# Designing a minibinder for ribosomal protein eL31

The binder covers a surface of the large ribosomal subunit protein eL31, from the TACK group, made of a strand, two helices and nearby loops. Hydrophobic side chains lie there among many arginines and lysines.

Target sequence: MAEERKIFLRLGRIVREKYPRRRRAAGEVRTIRRIVARIMKIDQEKVKIDPLLNEIIWSRGNNPPRRLRISVEYDEEEGLATVKPLFE

The 90-residue binder meets this surface with its helices 3 and 4.

Starting design: MKNFEEVLKKFKEAKEKAKEEDPDFFEILKEILKNIKSFESMSLDEMEDYIEFLYVKANEDFLSEEERELIFDLIDFLEDEYVEKKKEKQ

Co-folded model of the target and the binder:
């Protein structure tokens, strides 16, 4: 059974300080994956980033969003979490 | 931005109020306050891990928006401390 969960993140500041400009998009994706894995209590390998969310993050390059809302859809049968952008 | 003592006071007051009225939030506040006193001695990696822990707690699905914003107030302060400490190592 698939479950859906809103997640609230404010990673822009720490991502900007931790990663140089050229690596901020990749750093943000890695950080999102790590945090979602902790929230869902699954391995990071089981966390999939939806292509649209990936596109949004990479389109912002060196200016990560200050506030990011995401939706996580968890498939218990596959043990997979898919991270999607949440539009409100 | 708030200073550390002001944020800590808010958390202690919230903890006392939650003790009688909101046991799930009380447990979250206890866990947060257990580790906050040692934050100043943390390495950059430890600060990052603690901040990520706070993100996990801020996303517990039973939290009200007000309760979540209180945790984000602490996150804001700690990220400022992280930035300052990282500048000192550069």
């Amino acid at each position: 059974m698939a479950e859906e969960r809103k997640i609230f993140l404010r990673l822009g500041r720490i991502v900007r300080e931790k990663y140089p400009r050229r690596r901020r998009a990749a750093g943000e994706v890695r950080t999102i994956r790590r945090i979602v894995a902790r929230i869902m209590k699954i391995d990071q390998e089981k966390v999939k980033i939806d292509p649209l969310l990936n596109e949004i993050i990479w389109s912002r390059g060196n200016n990560p969003p200050r506030r990011l809302r995401i939706s996580v859809e968890y498939d218990e049968e596959e043990g997979l979490a898919t991270v999607k952008p949440l539009f409100e | 931005m708030k200073n550390f003592e002001e944020v800590l006071k808010k958390f202690k007051e919230a903890k006392e109020k939650a003790k009688e009225e909101d046991p799930d939030f009380f447990e979250i506040l206890k866990e947060i306050l257990k580790n906050i006193k040692s934050f100043e001695s943390m390495s950059l990696d430890e600060m990052e891990d603690y901040i990520e822990f706070l993100y996990v707690k801020a996303n517990e699905d039973f939290l009200s928006e007000e309760e979540r914003e209180l945790i984000f107030d602490l996150i804001d302060f700690l990220e400022d401390e992280y930035v300052e400490k990282k500048k000192e190592k550069q």

All structures and binding effects described here are computed, not measured. Each variant is made from, and compared with, the best design so far, called the reference.

## The target's strand and the helix beyond it

What does R68W do in binder helix 4? Computed binding goes down sharply. Binder R68 rests against target F8, whereas the tryptophan variant cannot be placed reliably on the target. A rigid double ring may not fit where a flexible arginine does.

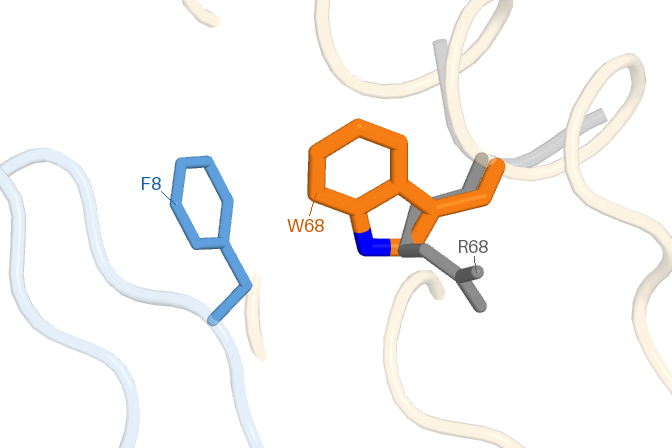
R68W beside target F8, with the old side chain gray, the new one orange and the target blue. Throughout, dashed lines are the polar contacts of just the one model drawn; the text goes by what most predictions agree on, which may be fewer bonds.

How does Y55N fare in helix 3? It sends computed binding far up and becomes the reference. Like the tyrosine, asparagine touches target L9, L11 and I35 and hydrogen-bonds to the R10 backbone, though it no longer packs against R10. Binder E48, I75 and E79 gain contacts with target I14, R10 and R13, respectively, so the smaller residue may let both helices settle closer.

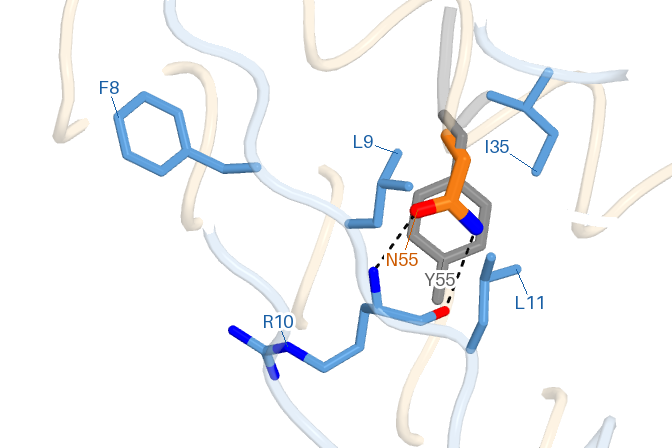
Y55N with target L9, R10, L11 and I35.

What follows from Y82R in helix 4? Computed binding goes down. The tyrosine lies against target I14 and E17; arginine keeps I14 and forms a salt bridge with E17. Although some contacts appear elsewhere, binder V83 loses its packing with E17, and binder K86 its hydrogen bond there. The charge pair seems a poor trade for the ring.

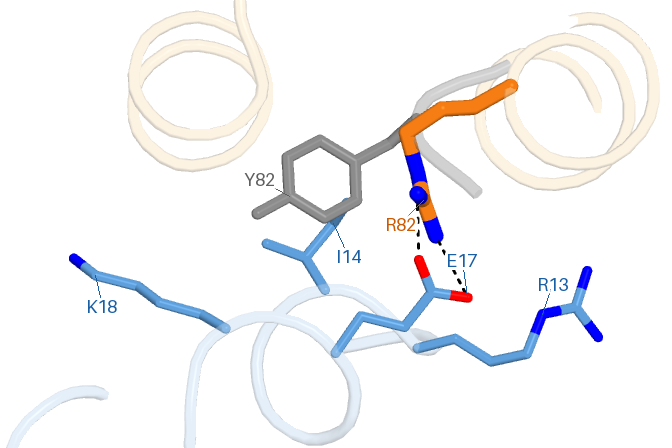
Y82R with target R13, I14, E17 and K18.

## Along binder helix 3

What happens when E48D shortens an acidic side chain? Computed binding drops. Both residues touch target I14 and K18 and form a salt bridge with K18, so the contacts do not explain the loss.

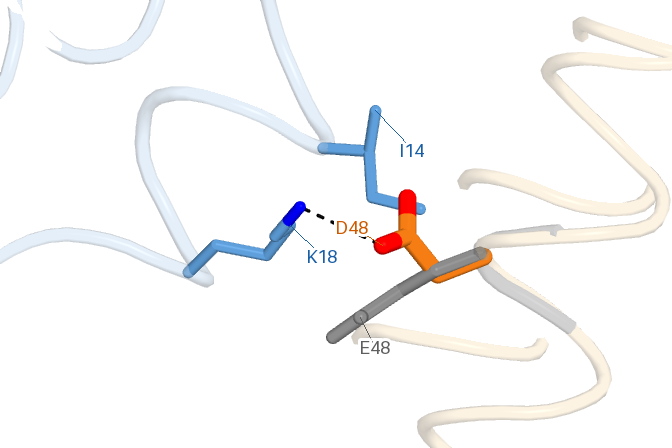
E48D with target I14 and K18.

And the charge reversal E52R? It takes computed binding down. Contact with target I35 survives, but the salt bridge to target R34 gives way to a positive charge near R34 and K18. Repulsion is the likely cause.

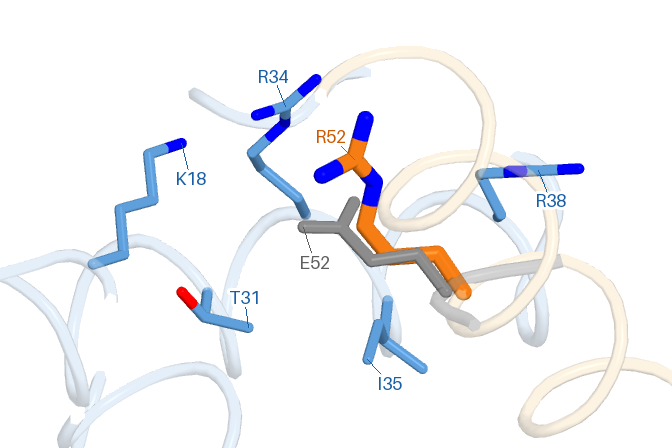
E52R with target K18, R34, I35 and R38.

How does N55Q compare? With the longer amide, computed binding goes down. Glutamine keeps the hydrogen bond to the target R10 backbone and touches R10 and I35, but loses L9 and L11. Since tyrosine also trails asparagine, this site appears to suit a compact residue.

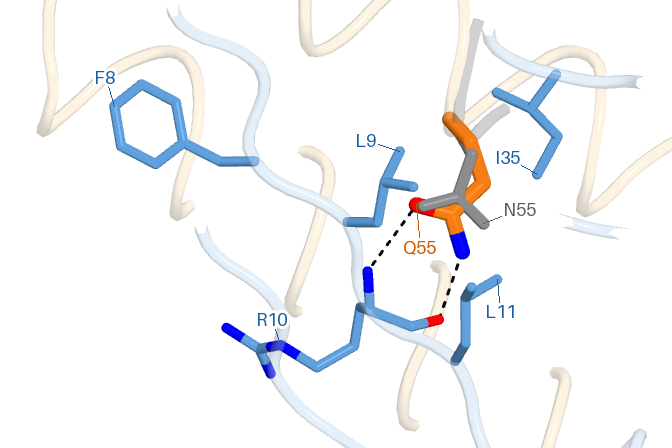
N55Q with target L9, R10, L11 and I35.

## The strand-facing patch and the binder's periphery

What is the effect of V83A in helix 4? Computed binding holds about level, and valine stays. Alanine still reaches target E17, suggesting that valine's extra bulk contributes little.

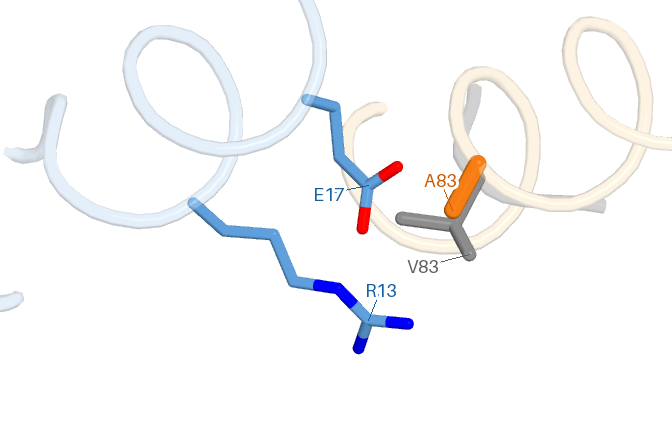
V83A with target R13 and E17.

What comes of adding a hydroxyl through F72Y, also in helix 4? Computed binding goes down. The ring still sits on target F8 and R10 and adds a hydrogen bond to the F8 backbone, but binder E79 loses its bond to the backbone of target I14. Making room for the hydroxyl may shift the helix.

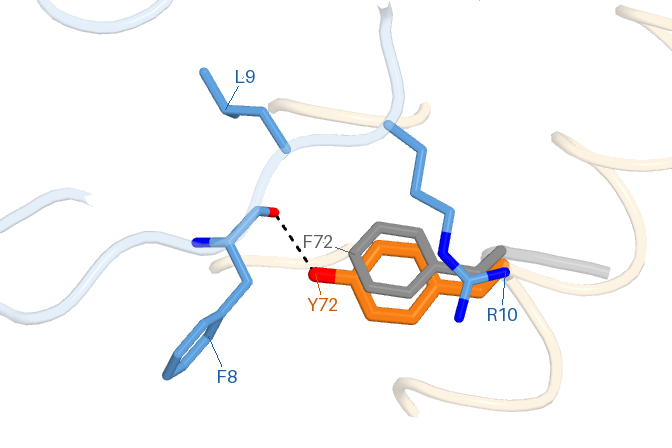
F72Y with target F8, L9 and R10.

Does F4L, in helix 1, matter? Computed binding barely moves, and the reference stands. Neither residue makes lasting contact with the target, which probably explains the indifference.

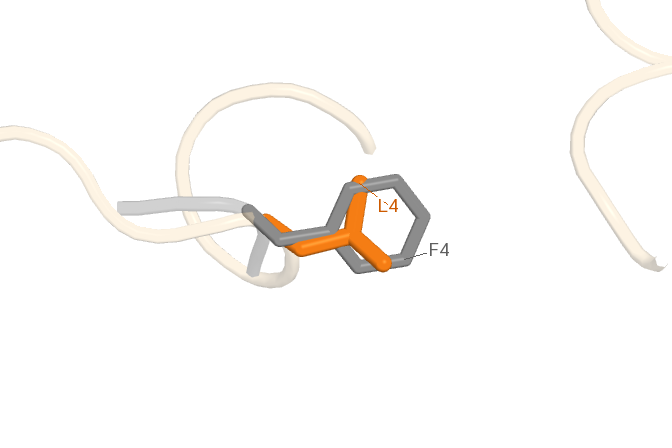
F4L, with no target residue near enough to draw.

What about N59L in helix 3? Computed binding goes far down. Binder N59 touches target I7 and I39, hydrogen-bonds to the F8 backbone, and bonds through its own backbone to target R5. With leucine, whose side chain cannot make hydrogen bonds, no dependable arrangement of the complex emerges. A small polar residue may fit best against this strand.

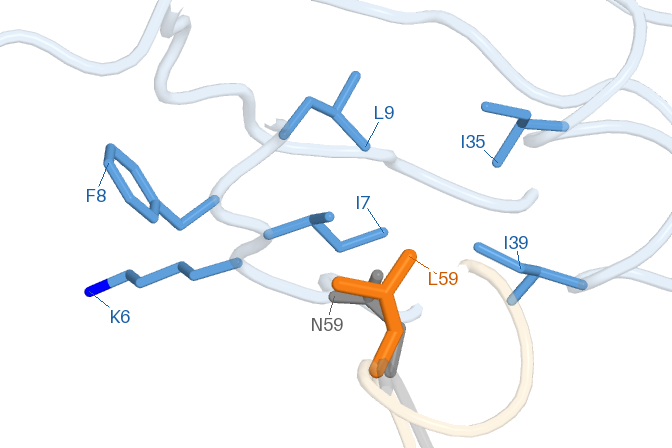
N59L with target I7, F8, L9 and I39.

Where does F53H, in the same helix, lead? To about the same computed binding, so it is not kept. Phenylalanine only grazes target R38, while histidine hydrogen-bonds to it. Competition from water may leave that bond worth little.

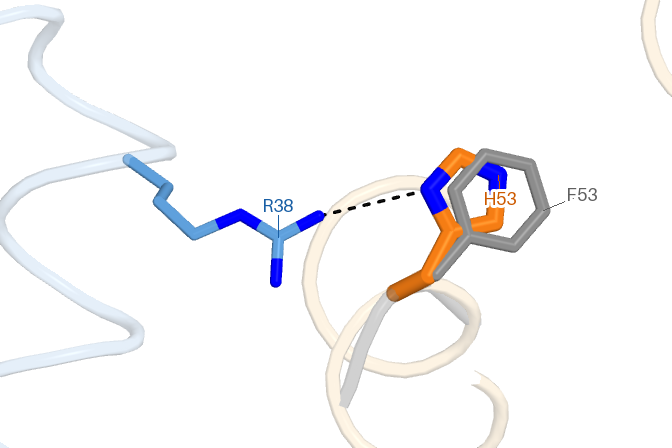
F53H with target R38.

How is N59W received? Computed binding falls steeply. Tryptophan retains the hydrogen bonds to target R5 and F8, but binder R68 and F72 lose contact with F8, and binder N55 with target L9. Its bulk probably pushes these neighbors away, at a cost that a new salt bridge from binder E60 to target K41 does not repay.

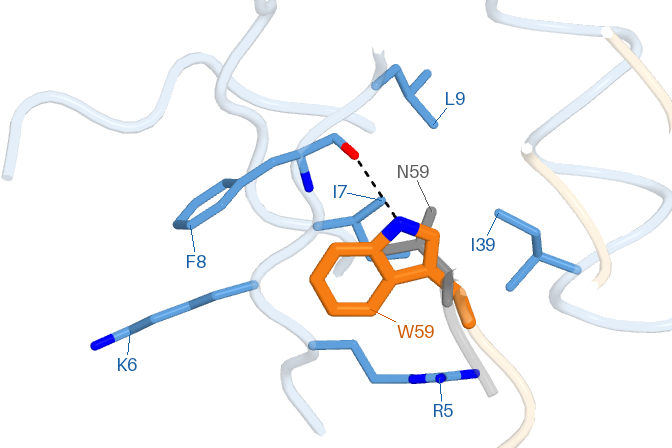
N59W with target R5, I7, F8, L9 and I39.

What does I51V, one carbon smaller, do in helix 3? It leaves computed binding essentially unchanged, and isoleucine remains. Either side chain touches target I14, so the shorter one seems sufficient.

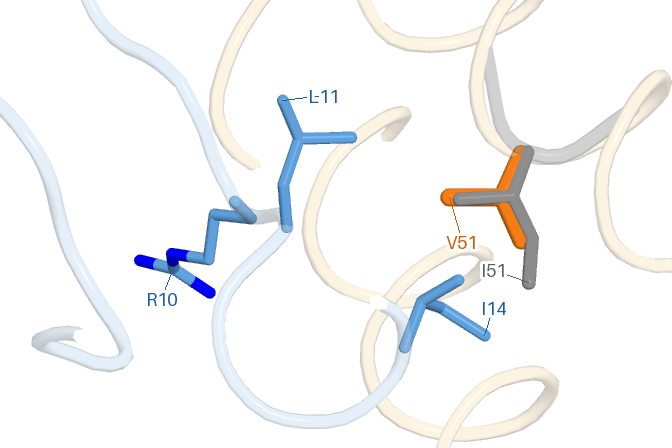
I51V with target R10, L11 and I14.

## Along binder helix 4

Does lengthening an acid with D80E make a difference? Computed binding stays much the same, as does the reference's lead over the start, and aspartate is retained. Both acids form a salt bridge with target R13, suggesting that reach is not limiting.

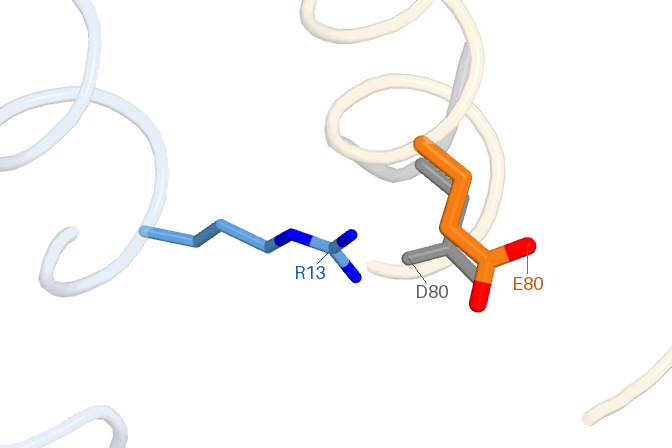
D80E with target R13.

What happens when F72L removes a ring? Computed binding goes up, and the new reference carries Y55N+F72L. Leucine keeps the contacts with target F8 and R10, while binder D76 now presses against target R10, and binder E79 against target L11 and I14. A smaller side chain may seat the helix more snugly, consistent with the loss from the larger tyrosine.

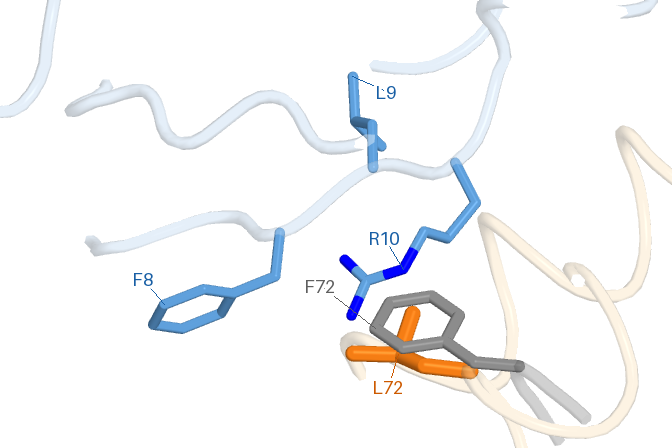
F72L with target F8, L9 and R10.

How does Y82R behave on this reference? Computed binding goes down by a wide margin. Arginine again pairs with target E17, but now retains none of the tyrosine's packing on I14 or E17. The recent contacts of binder D76 with target R10 and binder E79 with target L11 also loosen, which may explain the larger penalty.

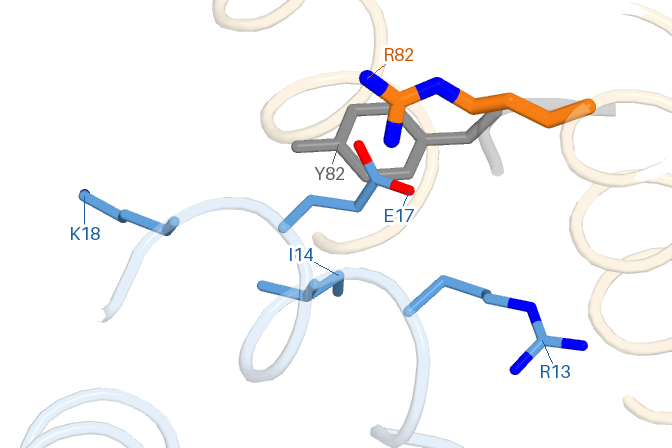
Y82R with target R13, I14, E17 and K18.

What does swapping charge with E79K do? Computed binding plunges. Binder E79 hydrogen-bonds to the backbone of target G12, R13 and I14, where a helix begins and exposed NH groups typically welcome an acid. The lysine variant finds no trustworthy placement, plausibly because its side chain cannot accept those bonds and is repelled by nearby arginines.

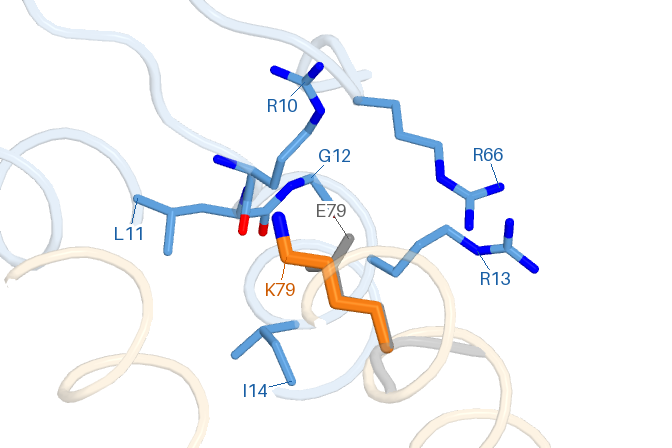
E79K laid onto the earlier design's pose, with target G12, R13, I14 and R66.

And E79D? Computed binding is about even, so glutamate stays. Of the three backbone bonds, aspartate keeps only the one to target R13, but it adds salt bridges with target R13 and R66. These gains may offset the losses.

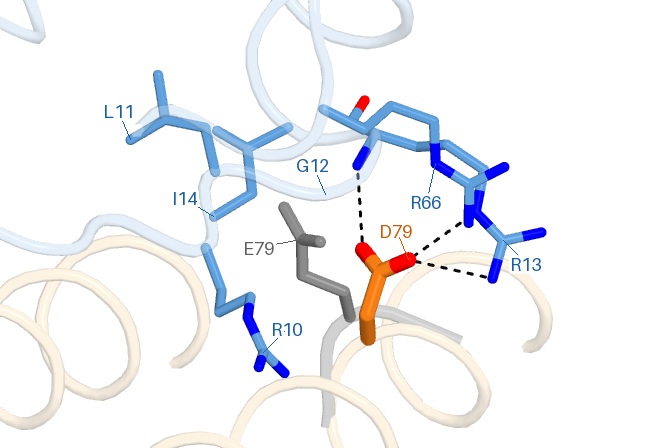
E79D with target G12, R13, I14 and R66.

## The whole interface

The best design is Y55N+F72L, with computed binding far above that of the start and a confidently predicted interface.

Final design: MKNFEEVLKKFKEAKEKAKEEDPDFFEILKEILKNIKSFESMSLDEMEDYIEFLNVKANEDFLSEEERELILDLIDFLEDEYVEKKKEKQ

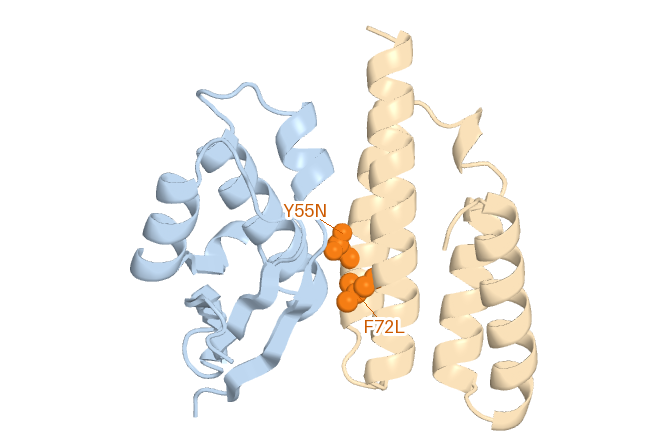
The final complex, with the target pale blue, the binder pale orange and the Y55N+F72L side chains as orange spheres.

Along the target's strand and loop, the predictions favor compact binder residues: asparagines at 55 and 59 that bond to the target backbone, and leucine at 72, with binder R68 resting on target F8. Farther along, they favor an acid of either length at binder position 79, facing the start of the target helix, and tyrosine at 82 over target I14 and E17. Binder acids E48, E52, D76 and D80 complement the target's positive charges, while binder positions 4, 51, 53, 80 and 83 tolerate the mutations tried.

The predictions argue against positive charge at binder positions 52, 79 and 82, a shorter acid at 48, leucine at 59, and larger side chains at 55, 59, 68 and 72, even when a replacement offers a new hydrogen bond or salt bridge.